The target is FIG002344, a HAD superfamily hydrolase from Nitratiruptor tergarcus: MTEIEEIASAHSGVKQAYAINAGREVRVIVNATLINDDEAILMAREIAKEIEERVQYPGEVKVNVIRESRAIVFAK

The starting antibody Fv, with heavy (HC) and light (LC) chains each numbered sequentially: VH: QVQLVQSGAEVKKPGASVKVSCKASGYDFIYSIPHWVRQAPGQGLEWIGKISPFSNKTHFNQKFEDRATLTVDRSTSTVYMELSSLRSEDTAVYYCAKARFLNLHYWGQGTTVTVSS VL: DIQMTQSPSSLSASVGDRVTITCRTSGNIENGVAWYQQKPGKAPKLLIYNANKLQDAVPSRFSGSGSGTDYTLTISSLQPEDFATYYCQHASYYSSTFGGGTKVEIK

The two are predicted to dock like this:
């Protein structure tokens, strides 16, 4: 797991975090029942700030927080 | 270094109100959500509520919703919890805590509120 | 609201013992569980978040597990400094609930 993924995953409420585009974007999946829109904004800002502070020569890194909700039914 | 410093102990009579302060330092106050939790002597932890300094939105444990008030002062990085219509069962240590989203990472030292006739 | 049923309410164990504390929830909480340690006269200390992630500077003998409605805190080899009361917590954006606590006493 990359340092960017580790930073994102250390936040409470994160279900999954993964880096894409050669580490220039981190996608952060959170459960929509636990984290609302306002909190997702704050989480994205906090992750970005922590990346800026801890990762040498990061360039631009996009932090994309996605609130996930699932509806599952079975066809019979 | 994150620090939460609470106001001193209070002794109150039944029916009065108490207002406890919690001054934050060492982080950007507007982007973190303070919570309040209490603990009666010999008892477990009981969540009271939280307030966003960013939006001023509040959420409360239903038990306290009609008696508790949470406010923030962004200029002093301070959150306040006021509990009205005090009863003897409100005797407790009251903690403020800084969430890292869902979990309460940093805690104040606690404020003892004693309600006695 | 989610109800948190923590068990046992107390236990006695010897140094070196494996200790297990459980928390059952009234609905699926998607691993939104934290565990706290509290010593007398002190504020609680976060040990575990997201059900199984260890907070920084917490000894590795502490671990969390579980999913859905059943969650567990384990102390693999109890140390003298581990006697305390332990609490589970579920939080969402609108509420938070603590379990009733488990007092761990050294025999």

All structures and binding changes described here are computed predictions, not experimental observations.

## Design 1: LC S92D

LC Ser92, in CDR-L3, packs against target Leu34. Swapping it for aspartate is predicted to diminish binding. The complex no longer settles into a reliable pose, perhaps because a negative charge is costly beside a hydrophobic leucine.

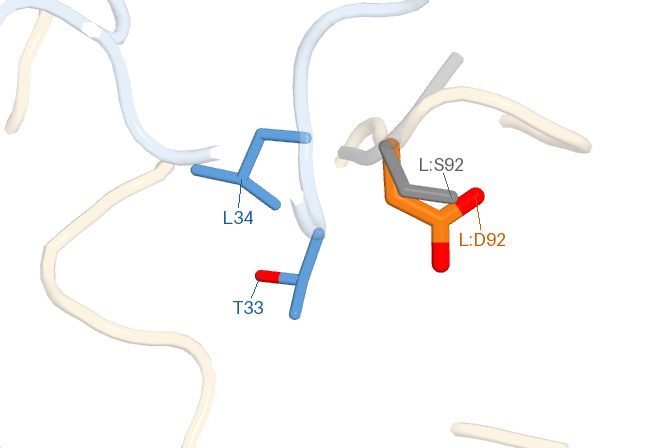
LC S92D near target Thr33 and Leu34, with the old side chain in gray, the new one in orange and target residues in blue. Each close-up shows one of several predicted models, with close polar atoms joined by dashes; the discussion ignores those that don't recur across predictions.

## Design 2: LC I29V and N50V

LC Ile29 in CDR-L1 grazes target Leu34, while LC Asn50 in CDR-L2 packs on target Ser12 and hydrogen-bonds to the backbone of His11 and Gly13. With valine at both positions, the modelled interface deteriorates. The pose becomes uncertain. Valine's side chain cannot form hydrogen bonds, which makes N50V the likelier cause.

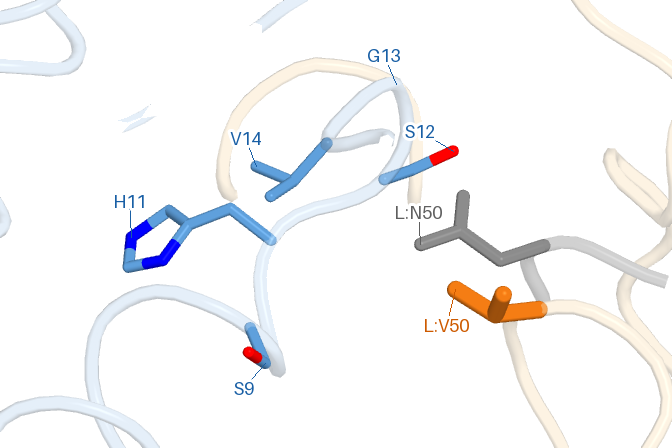
LC N50V beside target His11, Ser12 and Gly13.

## Design 3: HC S52T and LC I29K

HC Ser52 in CDR-H2 has no stable contact with the target, and LC Ile29 only brushes target Leu34. The pair is expected to enhance affinity, and this design becomes the parent.

HC Thr52 just reaches target Leu42, and LC Lys29 makes no lasting contact. Elsewhere, HC Lys98 gains a salt bridge to target Glu46, HC Arg100 adds contacts with target Ala10 and Ser12, and LC Asn50 loses its bond to target His11. The benefit may be indirect, through a small shift in how the loops sit.

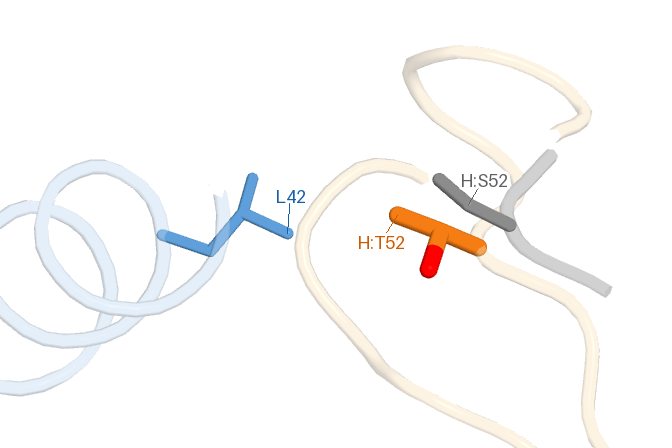
HC S52T next to target Leu42.

## Design 4: HC F54P and L102F

HC Phe54 in CDR-H2 rests on target Leu42. HC Leu102 in CDR-H3 packs against target Ser12, Gly13, Leu34 and Ile35, and its backbone hydrogen-bonds to Ser12. Mutating both is predicted to diminish binding sharply, leaving no dependable pose. Proline removes an aromatic contact and phenylalanine may crowd the leucine's niche, so either could be responsible.

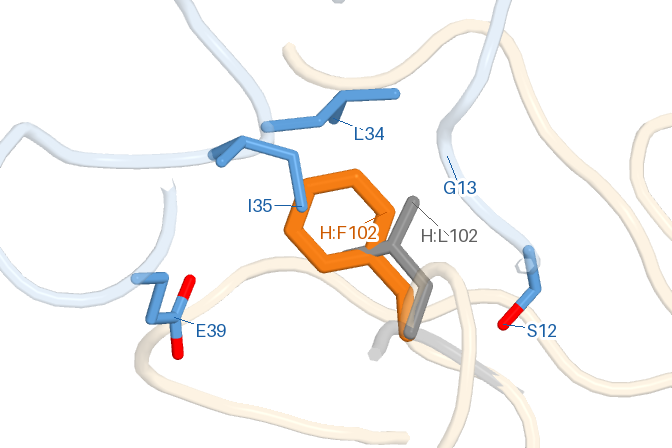
HC L102F, overlaid on the parent's pose, among target Ser12, Gly13, Leu34 and Ile35.

## Design 5: LC N31G and S92Y

LC Asn31 in CDR-L1 lightly touches target Lys15, Asn31 and Leu34, and LC Ser92 packs on that same leucine. Here the modelled interface improves, and both mutations are carried forward in the new parent.

LC Tyr92 packs on target Thr33, while LC Gly31 only skims Leu34. New hydrogen bonds link LC Tyr93 to target Thr33, backbone to backbone, and HC Ser55 to target Asp38. HC Phe101 picks up target Glu39, though the HC Lys98 and Arg100 contacts gained in design 3 disappear. A broad, uncharged ring plausibly covers this loop well, but the glycine may contribute too.

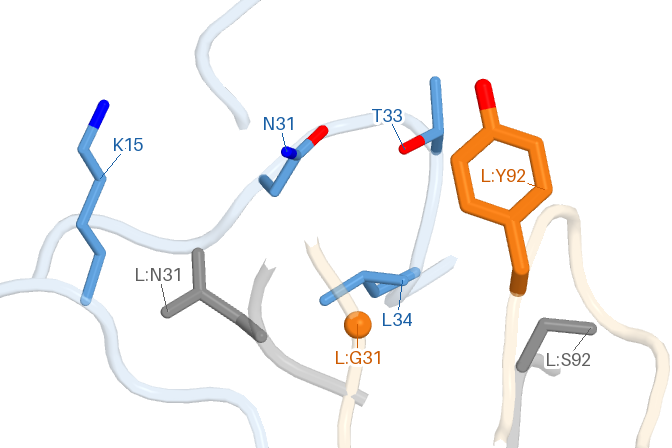
LC S92Y and N31G with target Lys15, Asn31, Thr33 and Leu34.

## Design 6: HC T52N and L102H

In the current parent, HC Thr52 packs on target Asp38, and HC Leu102 still sits between the target's Ser12 and Leu34 loops. These mutations are expected to reduce affinity greatly, and no convincing pose emerges. A polar histidine probably suits Leu34 and Ile35 poorly, although the asparagine's share is unknown.

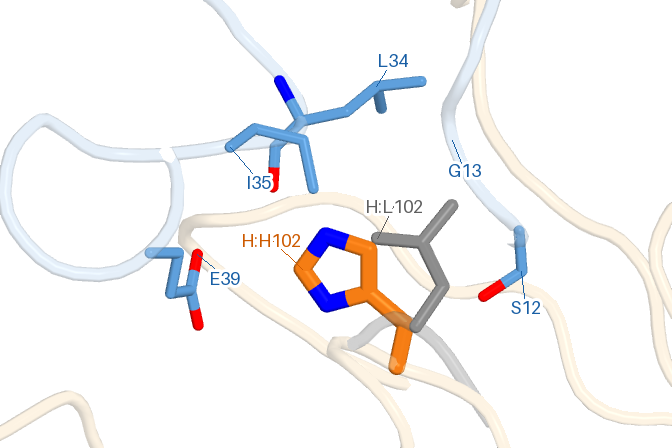
HC L102H, superimposed on the parent's pose, near target Ser12, Leu34 and Ile35.

## Design 7: HC L102I and LC Y94N

This design pairs an isomer of HC Leu102 with a change in CDR-L3. There, LC Tyr94 packs on target Leu34, Ile35 and Asn36, and hydrogen-bonds to Arg67 and the Ala32 backbone. The modelled interface deteriorates.

HC Ile102 keeps the leucine's contacts except target Ile35, while LC Asn94 offers just a hydrogen bond to target Asn36. CDR-H3 gains contacts elsewhere, but these apparently cannot make up for the lost packing.

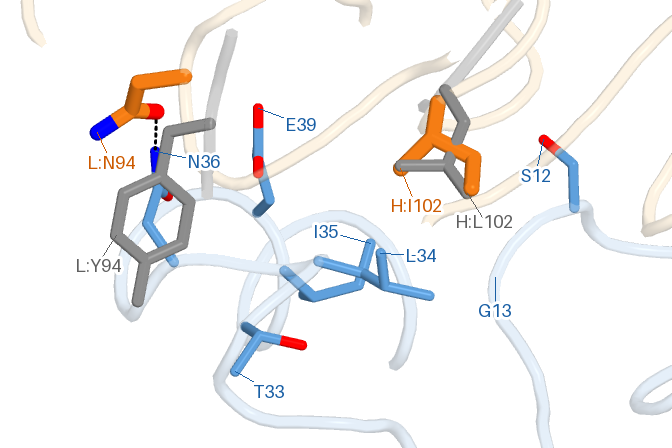
HC L102I and LC Y94N with target Ser12, Leu34, Ile35 and Asn36.

## Design 8: HC I33T and LC E30P

HC Ile33 in CDR-H1 lies against target Glu39 and Leu42, and LC Glu30 in CDR-L1 has a glancing contact with target Leu34. Together, the mutations are predicted to diminish binding severely. The antibody's placement becomes unclear: threonine may cover the helix less well, and proline may distort CDR-L1.

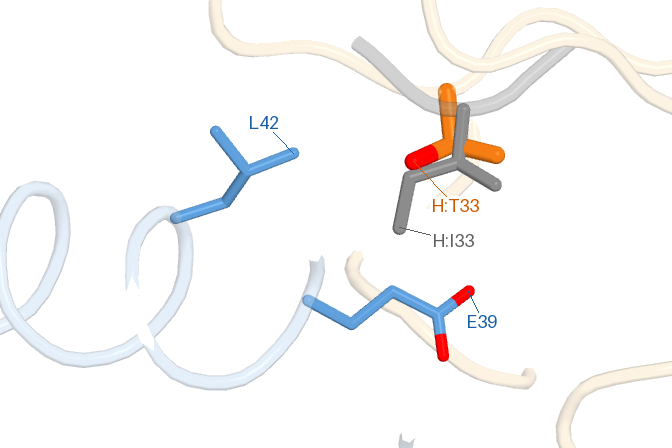
HC I33T facing target Glu39 and Leu42.

## Design 9: HC K57R

HC Lys57 in CDR-H2 packs against target Asp38 and forms a salt bridge with it. Arginine is expected to leave affinity essentially unchanged, so the parent keeps lysine. The salt bridge survives, suggesting that positive charge matters more here than side-chain shape.

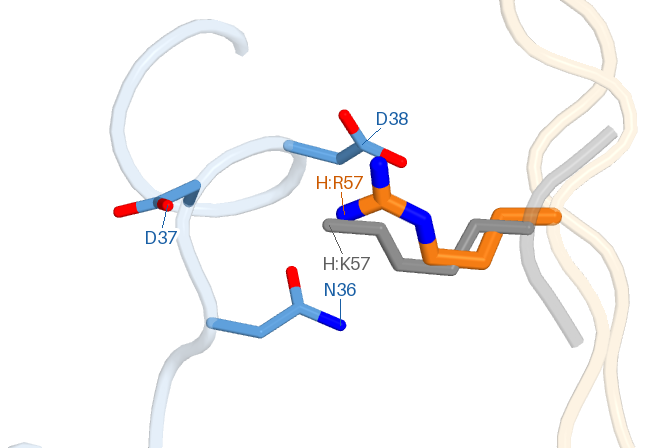
HC K57R near target Asn36, Asp37 and Asp38.

## Design 10: HC F54Y

HC Phe54 now packs on both target Asp38 and Leu42. Adding a single hydroxyl makes the modelled interface deteriorate markedly.

HC Tyr54 keeps Leu42 but loses Asp38, and HC Ser55 loses its hydrogen bond to that aspartate. The hydroxyl may push CDR-H2 out of place. The extra HC Lys98 and Arg100 contacts from design 3 return, so these alone are no sign of a better design.

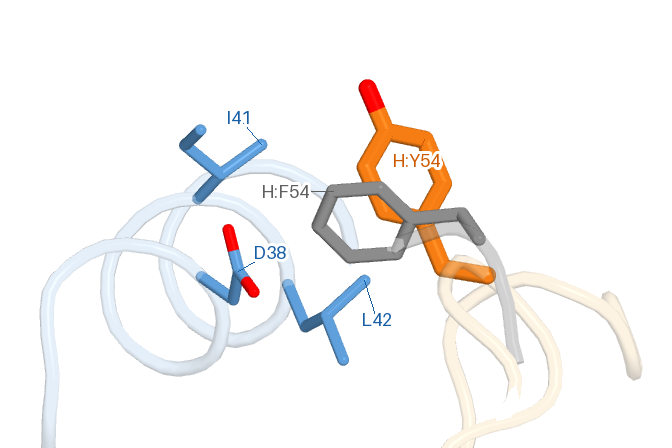
HC F54Y beside target Asp38, Ile41 and Leu42.

## Design 11: HC D28W and F54W

HC Asp28 in CDR-H1 forms a salt bridge with target Arg45, and HC Phe54 covers target Asp38 and Leu42. Two tryptophans are expected to reduce affinity substantially. No trustworthy pose results. The charge pair is necessarily gone, and the larger ring at HC 54 may not fit.

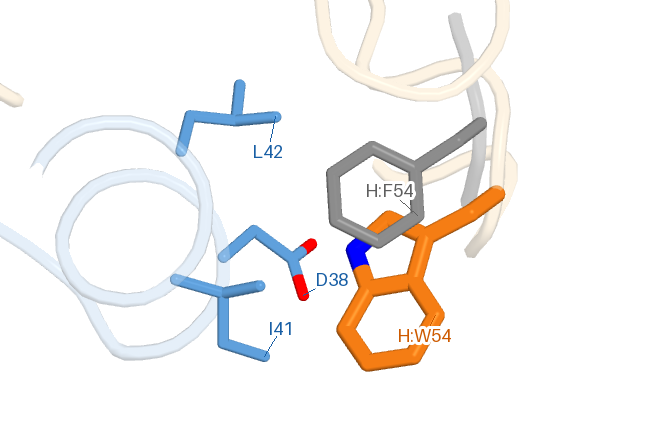
HC F54W with target Asp38, Ile41 and Leu42.

## Design 12: HC L102F and LC Y92R

HC Leu102 bridges the target's Ser12 and Leu34 loops, while LC Tyr92 leans on target Thr33. This combination is predicted to diminish binding steeply.

HC Phe102 retains only packing on target Ser12, and LC Arg92 hardly reaches target Thr33 and Leu34. Neighbouring HC Arg100 and Phe101 shed contacts too. A bulky ring may unseat CDR-H3, though the arginine could share the blame.

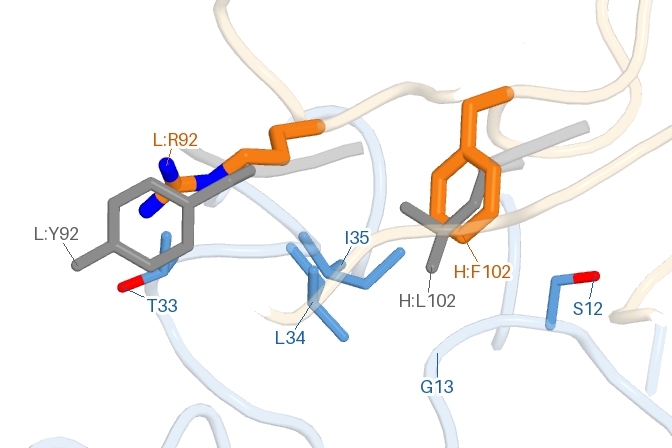
HC L102F and LC Y92R with target Ser12, Thr33, Leu34 and Ile35.

## Design 13: HC Y31F and LC G32L

HC Tyr31 in CDR-H1 packs on target Leu42 and Arg45, and LC Gly32 in CDR-L1 sits at the edge of target Leu34. The design is expected to reduce affinity.

HC Phe31 keeps both contacts, and LC Leu32 adds packing on target Ser12, Gly13 and Leu34. However, HC Arg100 and Leu102 lose their backbone hydrogen bonds to Ser12. The new leucine may be competing with CDR-H3 for the same space.

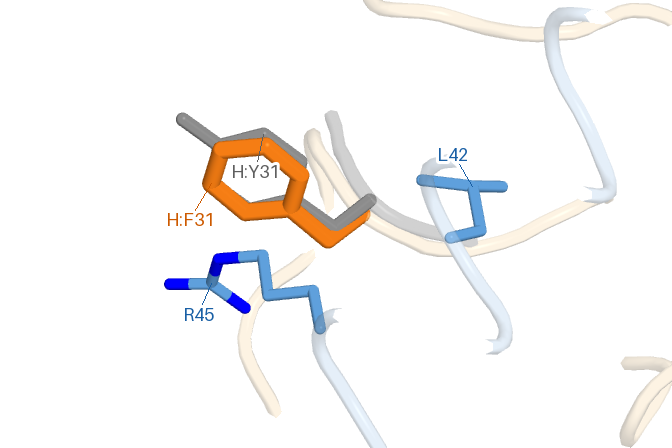
HC Y31F against target Leu42 and Arg45.

## Design 14: HC S55A and L102P

HC Ser55 in CDR-H2 hydrogen-bonds to target Asp38, and the HC Leu102 backbone does the same with target Ser12. With alanine and proline in their places, the modelled interface deteriorates badly.

Both bonds vanish, and HC Pro102 packs only on target Ser12 and Leu34. Alanine lacks a hydroxyl and proline lacks a backbone NH, which probably costs more than the new CDR-H3 contacts elsewhere repay.

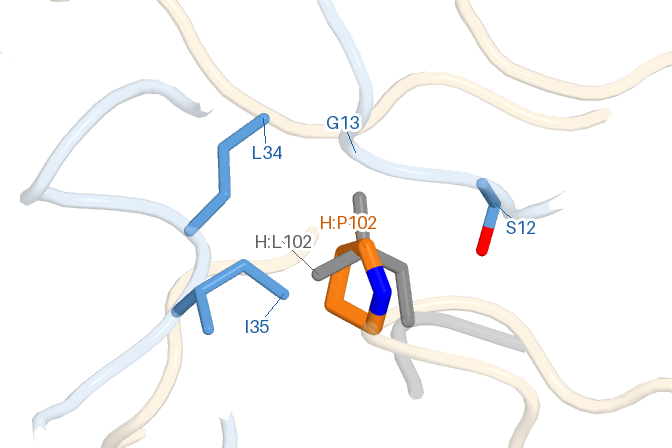
HC L102P among target Ser12, Gly13, Leu34 and Ile35.

## Design 15: LC Y94I

LC Tyr94 spans target Leu34 to Asn36 and hydrogen-bonds to Ala32 and Arg67. Isoleucine alone is predicted to diminish binding strongly. It makes no steady contact, and LC Tyr92 lets go of target Thr33. As with asparagine in design 7, a shorter side chain seems unable to match tyrosine's reach and packing.

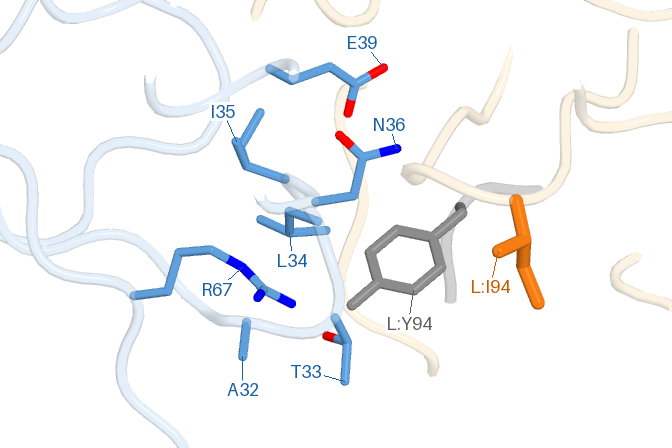
LC Y94I with target Ala32, Leu34, Ile35, Asn36 and Arg67.

## Design 16: HC Y31D and R100P

HC Tyr31 covers target Leu42 and Arg45. HC Arg100 in CDR-H3 forms salt bridges with target Glu46 and Glu50, packs on His11, and hydrogen-bonds to His11 and Ser12. A large reduction in affinity is expected.

HC Asp31 scarcely touches the tyrosine's partners, HC Pro100 only grazes target Glu39, and HC Leu102 loses its bond to target Ser12. Giving up aromatic packing and charge pairing together likely explains the drop.

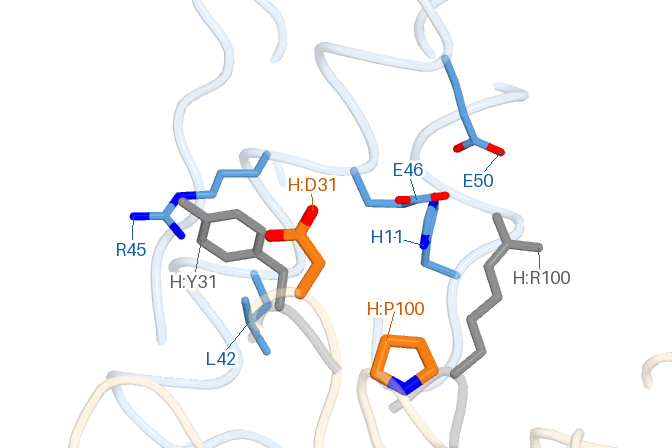
HC R100P and Y31D with target His11, Leu42, Arg45, Glu46 and Glu50.

## Design 17: LC A91G

LC Ala91 in CDR-L3 makes only faint contact with target Leu34. Removing its methyl group is predicted to boost binding, and the mutation is kept. Glycine's contact is just as faint, so contacts do not explain the gain, though extra backbone freedom might help CDR-L3 settle.

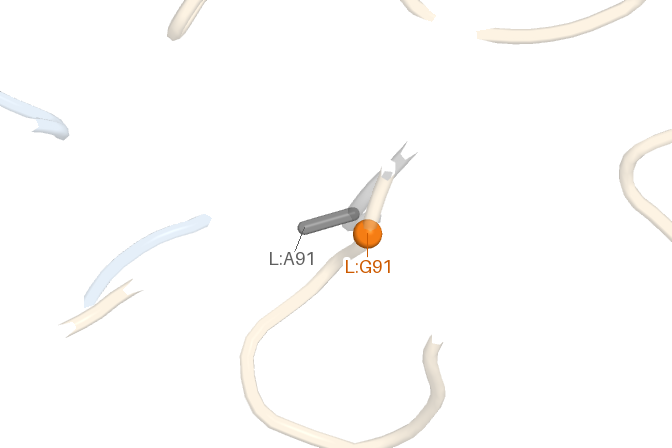
LC A91G, with no target residue close enough to be drawn.

## What the target wants

Design 17 is the best overall, combining HC S52T with LC I29K, N31G, A91G and S92Y. It is predicted to bind far better than the starting antibody, with moderate confidence in the modelled interface.

Its sequence: VH: QVQLVQSGAEVKKPGASVKVSCKASGYDFIYSIPHWVRQAPGQGLEWIGKITPFSNKTHFNQKFEDRATLTVDRSTSTVYMELSSLRSEDTAVYYCAKARFLNLHYWGQGTTVTVSS VL: DIQMTQSPSSLSASVGDRVTITCRTSGNKEGGVAWYQQKPGKAPKLLIYNANKLQDAVPSRFSGSGSGTDYTLTISSLQPEDFATYYCQHGYYYSSTFGGGTKVEIK

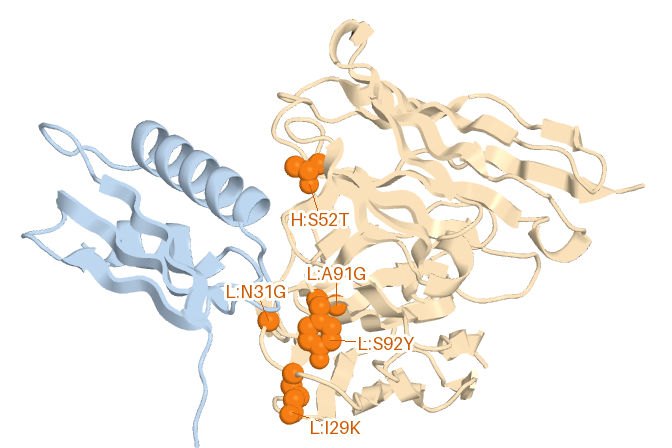
The final complex, with the target in pale blue, the antibody in pale orange and mutated side chains as orange spheres.

Along the target helix from Asp38 to Glu50, the predictions favor hydrophobic packing ringed by complementary charges. HC Tyr31, Ile33, Phe54 and Phe101 gather around target Leu42. Lysine or arginine at HC 57 pairs with target Asp38, which also hydrogen-bonds to HC Ser55. HC Lys50 meets target Glu39, HC Asp28 meets Arg45, and HC Arg100 meets Glu46 and Glu50.

At the target's Ser12 and Leu34 loops, they favor leucine at HC 102 and backbone hydrogen bonds from CDR-H3 to Ser12. LC Tyr92 and Tyr93 cover target Thr33 and Leu34, with glycines nearby at LC 31 and 91. Tyrosine is also preferred at LC 94, although it is not among the final model's steady contacts.

The predictions argue most directly against a hydroxyl on HC Phe54, aspartate at LC 92 and isoleucine at LC 94. Replacing HC Leu102, adding bulk at LC 32 and putting proline into the contact loops also look unfavorable, though each was tried only alongside another mutation.